A binder for this glutaredoxin has to satisfy two kinds of chemistry within one small site. Aromatic and aliphatic side chains offer greasy surface to cover, while loop backbone and charged groups beside them need polar partners to replace any water they lose.

Target sequence: MFKLKTVMLFLLALFVYQKWDLINNYFNPPPDFSVQHGGKVILYSAEWCGYCKETRKLLEHQNIPFYEYDIEKSAEGFKQFKRLKGKGVPLVFIGGEVVRGYDPSQILRLANEH

Starting nanobody (VHH) sequence: QVQLQESGGGLVQAGGSLRLSCAASGNDDDLIMMGWYRQAPGKEREFVAAIDRGGGADYADSVKGRFTISRDNAKNTVYLQMNSLKPEDTAVYYCASFMRKYWGQGTQVTVSS

Co-folded model of the target and the binder:
Amino acid sequence: MFKLKTVMLFLLALFVYQKWDLINNYFNPPPDFSVQHGGKVILYSAEWCGYCKETRKLLEHQNIPFYEYDIEKSAEGFKQFKRLKGKGVPLVFIGGEVVRGYDPSQILRLANEH
Amino acid sequence: QVQLQESGGGLVQAGGSLRLSCAASGNDDDLIMMGWYRQAPGKEREFVAAIDRGGGADYADSVKGRFTISRDNAKNTVYLQMNSLKPEDTAVYYCASFMRKYWGQGTQVTVSS
């Protein structure tokens, strides 16, 4: 019986280790910068970026309201990009999640869920 | 502060290839995006290619399909592979950091006909 508590603590530790990313995301969700823009989708882009143009076209075609930051011209946009752990453009904040790179299927999925 | 050092330029016949390198050091924020620009005599400096830290890349229309930009994040080095070179590609090629805040000294590329 007392060894059962030790086994349960070990199994709990393994569960926490295995699910750490999910647990951390639950307690530390991405910052929600959309509240500054009426809850709109946010697109982080750069002028040279062709996939940013394709992402913008997708949002416009689907009538999804969005606010766009050019991270090379906007200090606030770059600050937000870094806090969202951005590594490249496009970066899209939609439905409380961050879509990294050009991913139309994920954008459409998240837009339909919200 | 950021330091950028280009290498790999030279003289090549039309149809040939060159690979440019840009070794970068300094603040990670200034290196999140890097690009290649070029300036031919009597012309304004023009965009050639850019790459972000995630590997997303784009090109000027005049070089698409012939040039490839790549990046080794461990070495902080950006490469420009230039294939099927034309005399019109003759220019000084510059490496630039994020927001074009820092520039390298440039490397000459000369393509003879």

All structures and outcomes here are computed rather than measured, with effects on binding read from scored models of the complex. Numbering is sequential along each chain and follows no antibody scheme.

In the starting model, the binder's first recognition loop, CDR1, sets D29 and I32 against the target helix bearing F78, F81 and K82, while binder M33 meets a hydrophobic patch nearby. CDR2 rests against target W48 and hydrogen-bonds to the backbone of target G50, K87 and V89. CDR3 covers target I71, E72 and F78. Each step modifies the current lead, meaning the best design so far, and is compared with it.

## Step 1: position 99

The change M99→N in CDR3 comes out behind in the prediction. Methionine lies against target E72, and with asparagine the binder cannot be placed reliably, so there are no new contacts to read. The shorter side chain may be less able to reach along the glutamate.

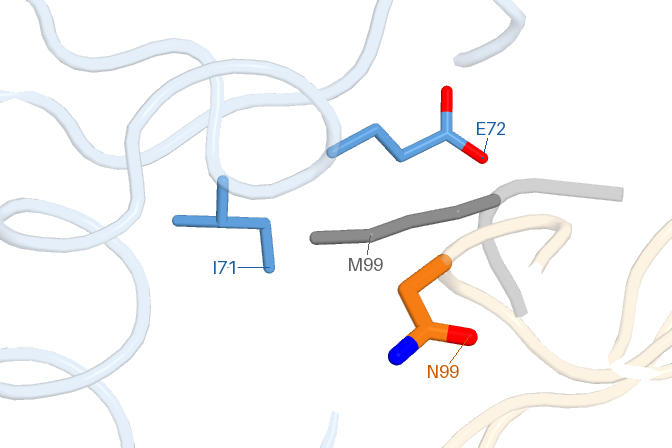
M99→N beside target I71 and E72, with the old side chain in gray, the new one in orange and target residues in blue. In every panel, a dashed line is a polar contact in that particular model; the text goes by what most predictions agree on, which may be fewer bonds.

## Step 2: positions 33 and 56

With M33→I and G56→N together, predicted affinity falls. Binder M33 nestles among target A46, W48, I71 and V89, whereas G56 only grazes W48. The variant has no dependable model. A β-branched isoleucine might fit that patch less well than flexible methionine, but either change could be responsible.

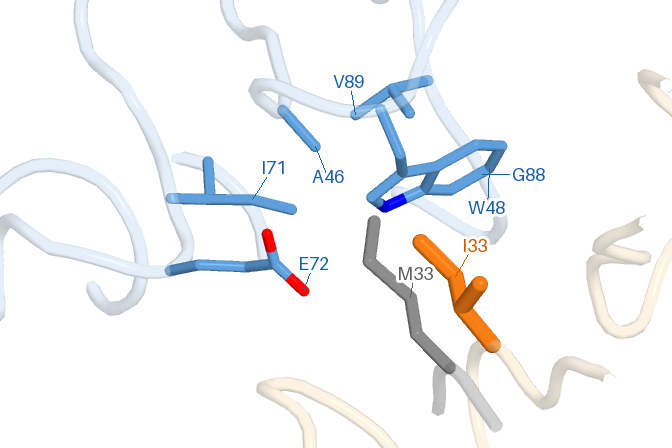
M33→I among target A46, W48, I71, E72, G88 and V89.

## Step 3: positions 54 and 58

The CDR2 pair G54→D and D58→F is inferior by the score. Binder G54 shares a main-chain hydrogen bond with target K87, and D58 touches target W48 while bonding to the backbone of G50. Phenylalanine's side chain cannot make that bond, a plausible cost, although the variant's placement is uncertain and neither change is isolated.

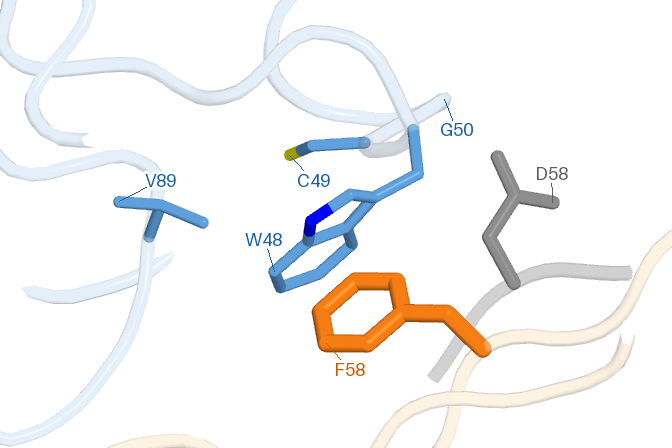
D58→F near target W48, C49, G50 and V89.

## Step 4: positions 56 and 58

Combining G56→L with D58→E lowers predicted affinity. Glutamate keeps the charge of binder D58, but its extra methylene could misalign the bond to target G50. Leucine also adds bulk where glycine just brushes target W48. No trustworthy complex emerges to distinguish these possibilities.

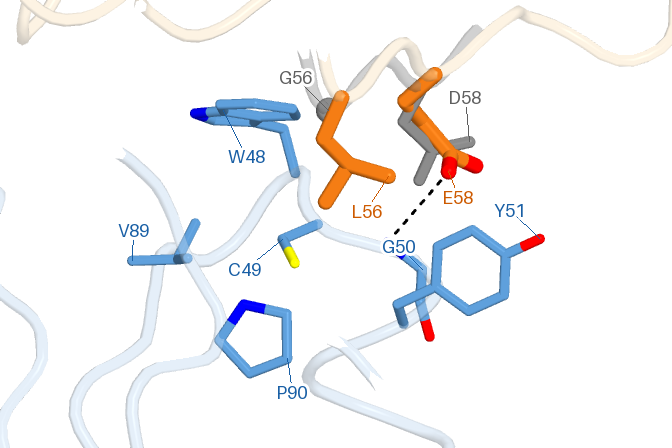
D58→E and G56→L with target W48, C49, G50, Y51, V89 and P90.

## Step 5: position 56

On its own, G56→N comes out behind in the prediction. The glycine has only a marginal contact with target W48 to lose, so the contacts do not explain why the variant fails to dock convincingly. The result does show that the loss in step 2 need not come from M33→I.

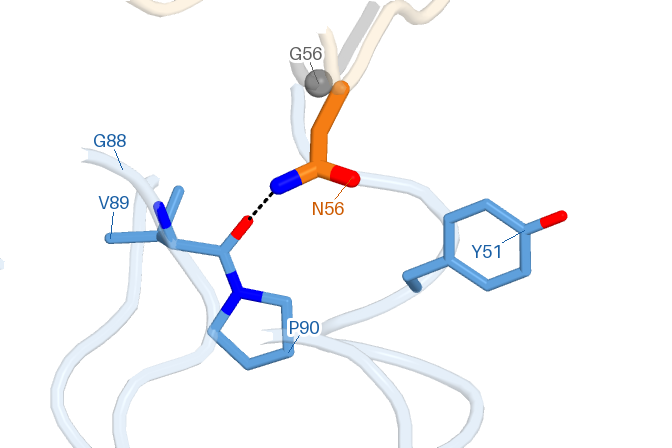
G56→N near target Y51, G88, V89 and P90.

## Step 6: positions 56 and 98

A design carrying G56→L and F98→P is inferior by the score. Binder G56 contributes little direct contact, but the F98 ring lies across target I71, E72 and F78. Proline removes that ring and constrains the backbone of CDR3. Either effect might account for the unresolved binding mode, as might the leucine.

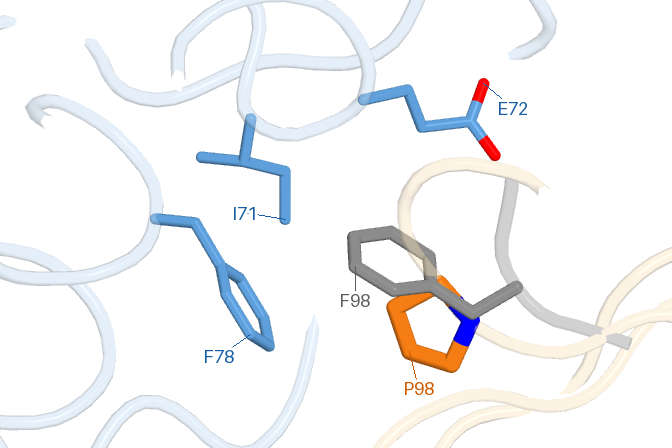
F98→P facing target I71, E72 and F78.

## Step 7: positions 58 and 99

D58→Q with M99→K comes out about level in the prediction. Where aspartate bonds to the backbone of target G50, glutamine bonds to that of W48, C49 and G50, and rests against W48 and C49. Lysine keeps methionine's contact with target E72. Elsewhere, binder R53 gains packing against target K87, while binder F47 loses target W48.

These gains and losses may cancel, a reminder that extra hydrogen bonds need not improve a design. The starting sequence remains the current lead.

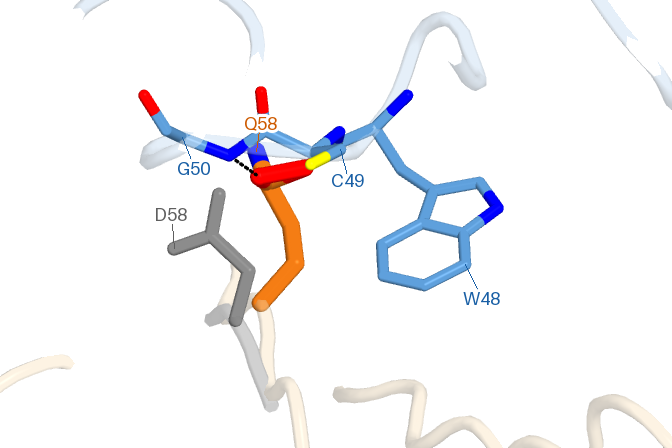
D58→Q alongside target W48, C49 and G50.

## Step 8: positions 52 and 98

Predicted affinity falls when D52→E accompanies F98→N. Binder D52 sits against target G88 and bonds to the backbone of V89, an arrangement that a longer side chain could upset. Asparagine, meanwhile, puts a small amide in place of the ring beside target I71 and F78. Both explanations are tentative, since the new complex is poorly defined.

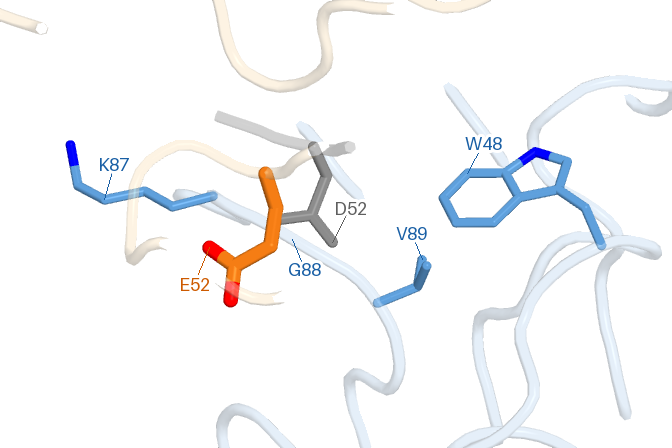
D52→E near target W48, K87, G88 and V89.

## Step 9: positions 56 and 98

G56→Y plus F98→V falls behind the current lead in the prediction. The pair adds a ring where the binder hardly meets target W48 and removes one that covers target I71, E72 and F78. No reliable arrangement results, so whatever tyrosine offers appears insufficient in this combination.

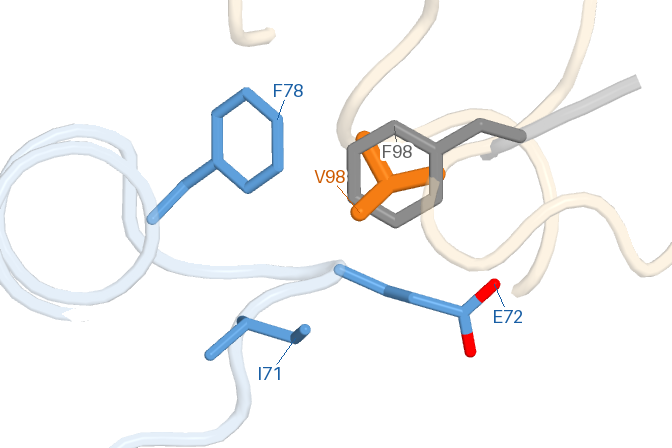
F98→V beside target I71, E72 and F78.

## Step 10: positions 54 and 98

With G54→A and F98→Y, predicted affinity is about unchanged. Alanine preserves the main-chain bond to target K87 and adds packing against it. Tyrosine keeps target F78 but gives up I71 and E72, while binder M99 picks up target K73. An aromatic replacement thus seems tolerable, though the alanine could be masking a cost. Neither change is carried forward.

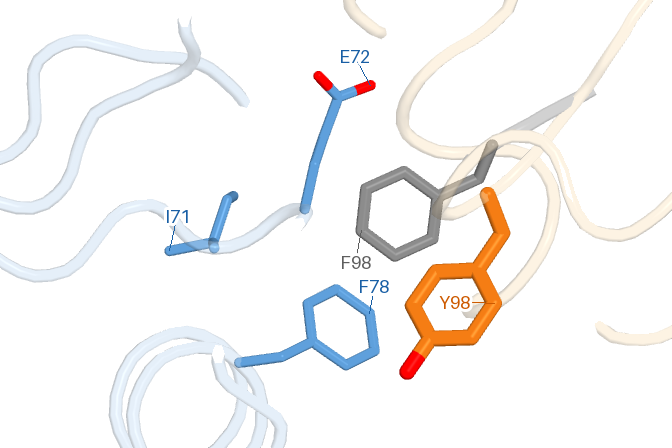
F98→Y with target I71, E72 and F78.

## Step 11: position 98

The single change F98→K is inferior by the score. Lysine could in principle pair with target E72, which the phenylalanine touches, but the model finds no convincing fit. The other neighbours, target I71 and F78, are hydrophobic and probably suit a broad ring better than a flexible, charged chain.

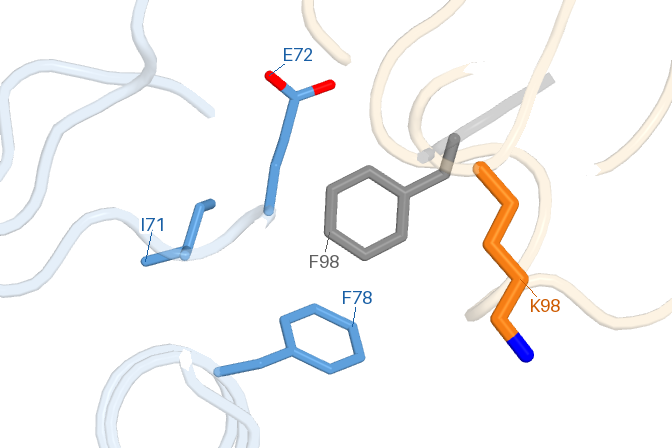
F98→K laid onto the earlier design's pose, with target I71, E72 and F78.

## Step 12: position 98

Predicted affinity falls with F98→V alone. Valine is hydrophobic but short, and probably cannot span target I71, E72 and F78 as the ring does, although its own contacts remain uncertain. This change could have been enough to cause the loss in step 9.

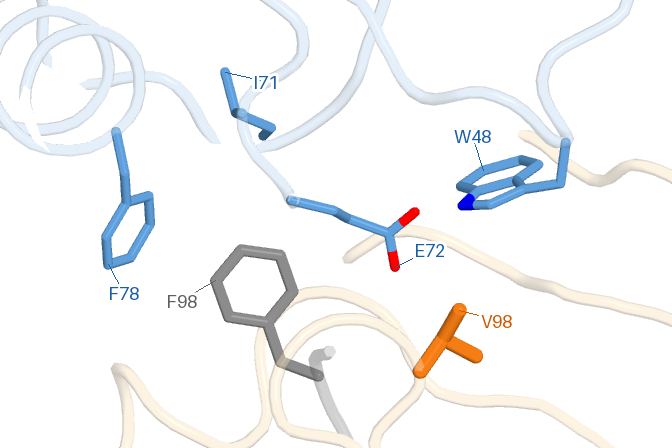
F98→V superimposed on the earlier design's pose, near target W48, I71, E72 and F78.

## Step 13: positions 56 and 98

Introducing both G56→L and F98→L leaves the design behind in the prediction. One leucine replaces the glycine at the edge of target W48, and the other replaces the ring against target I71, E72 and F78. The binder's position is left in doubt, and this pair alone cannot show which change matters.

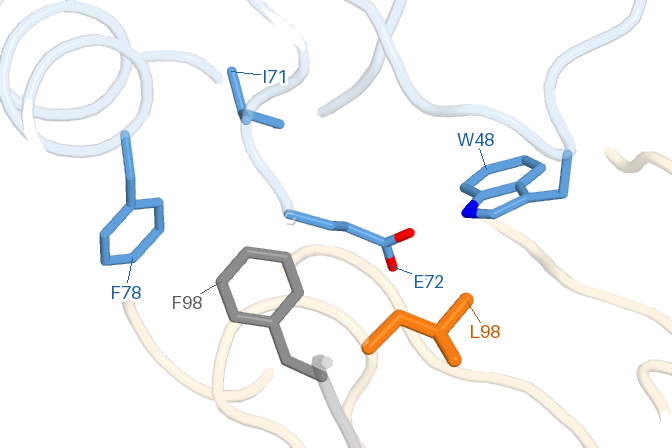
F98→L near target W48, I71, E72 and F78.

## Step 14: position 98

Taken alone, F98→L is also inferior by the score. Leucine is closer to phenylalanine in size than valine is, yet it yields no credible complex either. Together with the tolerated tyrosine, this suggests that hydrophobicity is not enough, and that the surface around target F78 favors a flat aromatic partner.

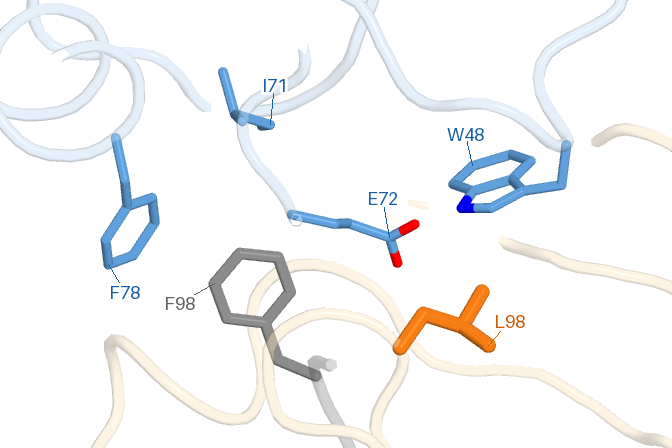
The single change F98→L, with target W48, I71, E72 and F78.

## Step 15: position 100

Reversing a CDR3 charge with R100→E lowers predicted affinity. Binder R100 only skims target E72, but charges interact without close contact. Repulsion between the glutamates is a reasonable inference, though the variant's geometry is too uncertain to confirm it.

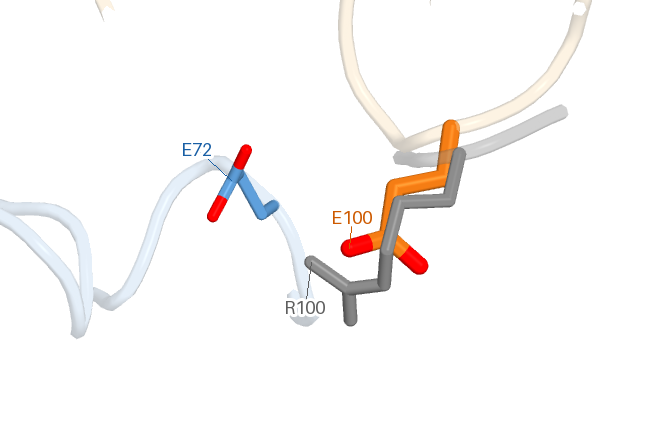
Binder R100→E opposite target E72.

## Step 16: position 32

I32→L in CDR1 comes out far ahead in the prediction. Isoleucine contacts target F78 and F81, and leucine keeps both while also reaching target K87. The side chains are isomers, so the gain probably comes from shape. Moving the branch one carbon outward may let leucine fit between the rings and the lysine, whose backbone CDR2 already holds. This design becomes the current lead.

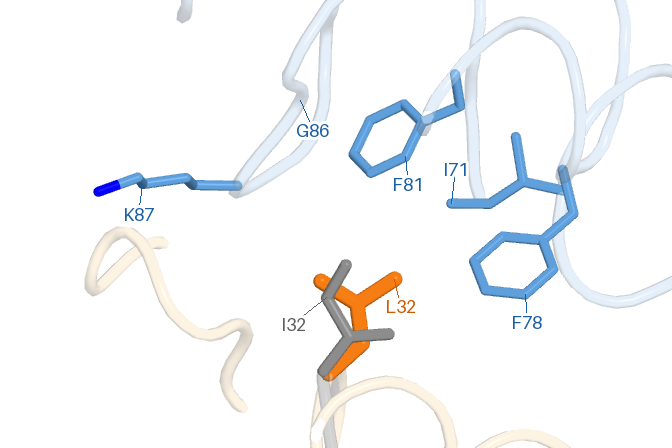
I32→L among target I71, F78, F81, G86 and K87.

## Step 17: positions 56 and 99

Adding G56→N and M99→K to the lead that carries L32 raises predicted affinity. In place of glycine's glancing contact with target W48, asparagine hydrogen-bonds to the backbone of target V89. Lysine lies against target E72 as methionine does, now with a complementary charge, though no salt bridge is modelled for it. Both changes are carried forward.

G56→N alone is unfavorable in step 5, and M99→K belongs to a neutral pair in step 7. Perhaps L32 settles the binder so that asparagine can find its partner, or perhaps the two new residues help each other. Neither can take sole credit.

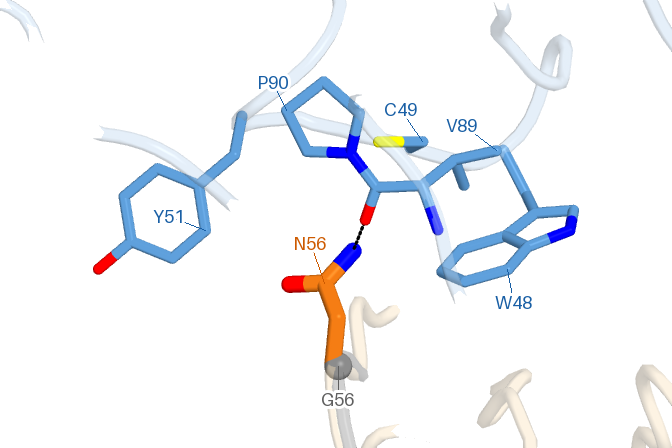
G56→N with target W48, C49, Y51, V89 and P90.

## Step 18: positions 29 and 100

D29→K with R100→I is far inferior by the score. In the current lead, binder D29 touches target F78 and forms a salt bridge with K82, and binder R100 now forms one with target E72. The changes remove the binder's partner for each bridge and would set a positive charge near K82. That likely explains why no well-defined complex remains, although the costs cannot be separated.

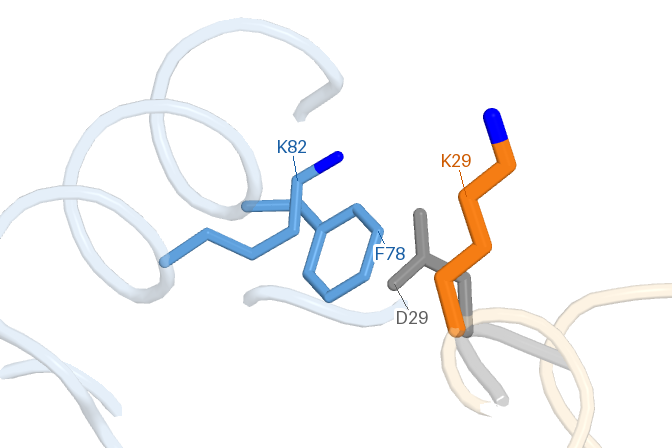
D29→K laid onto the earlier design's pose, beside target F78 and K82.

## Step 19: position 56

Predicted affinity falls steeply with N56→F. Asparagine bonds to the backbone of target V89, which a phenyl ring cannot do, and the variant has no secure placement. Losing that bond and crowding a spot that accommodates glycine or asparagine may both contribute. The current lead keeps N56.

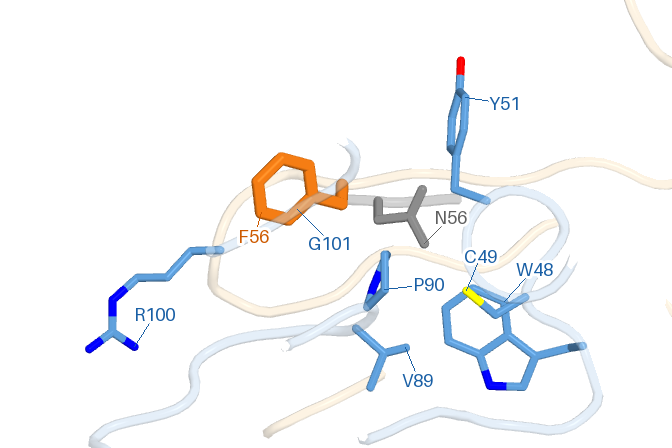
N56→F near target W48, C49, Y51, V89 and P90.

## What this target wants from a binder

The best design overall comes from step 17 and carries I32→L, G56→N and M99→K. It is far ahead of the start in the prediction, and its interface is modelled with confidence.

Final sequence: QVQLQESGGGLVQAGGSLRLSCAASGNDDDLLMMGWYRQAPGKEREFVAAIDRGGNADYADSVKGRFTISRDNAKNTVYLQMNSLKPEDTAVYYCASFKRKYWGQGTQVTVSS

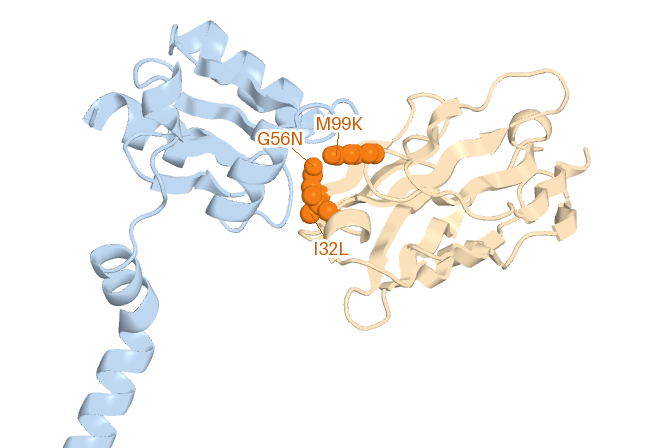
The final complex, with the target in pale blue, the binder in pale orange and side chains that differ from the start as orange spheres.

The predictions favor a closely fitted hydrophobic centre. Leucine at binder position 32, against target F78, F81 and K87, gives the clearest gain from a single change. Binder position 98 favors an aromatic ring, with phenylalanine covering target I71, E72 and F78. Binder M33, F47 and A50 gather around target W48, although none is tested in isolation.

Around that centre, the models favor polar partners for the target's backbone. Binder D52 and N56 bond to target V89, binder D58 to target G50, and the main chain of binder R53 and G54 to target K87. Asparagine at 56 is favored only in the company of L32 and K99, and glutamine at 58 appears tolerable. The preferred charges are complementary, with binder D29 facing target K82 and binder K99 and R100 beside target E72.

The predictions argue against non-aromatic residues at binder position 98, bulky hydrophobic ones at 56, a short amide at 99 and an acid at 100, and against giving up both salt bridges together.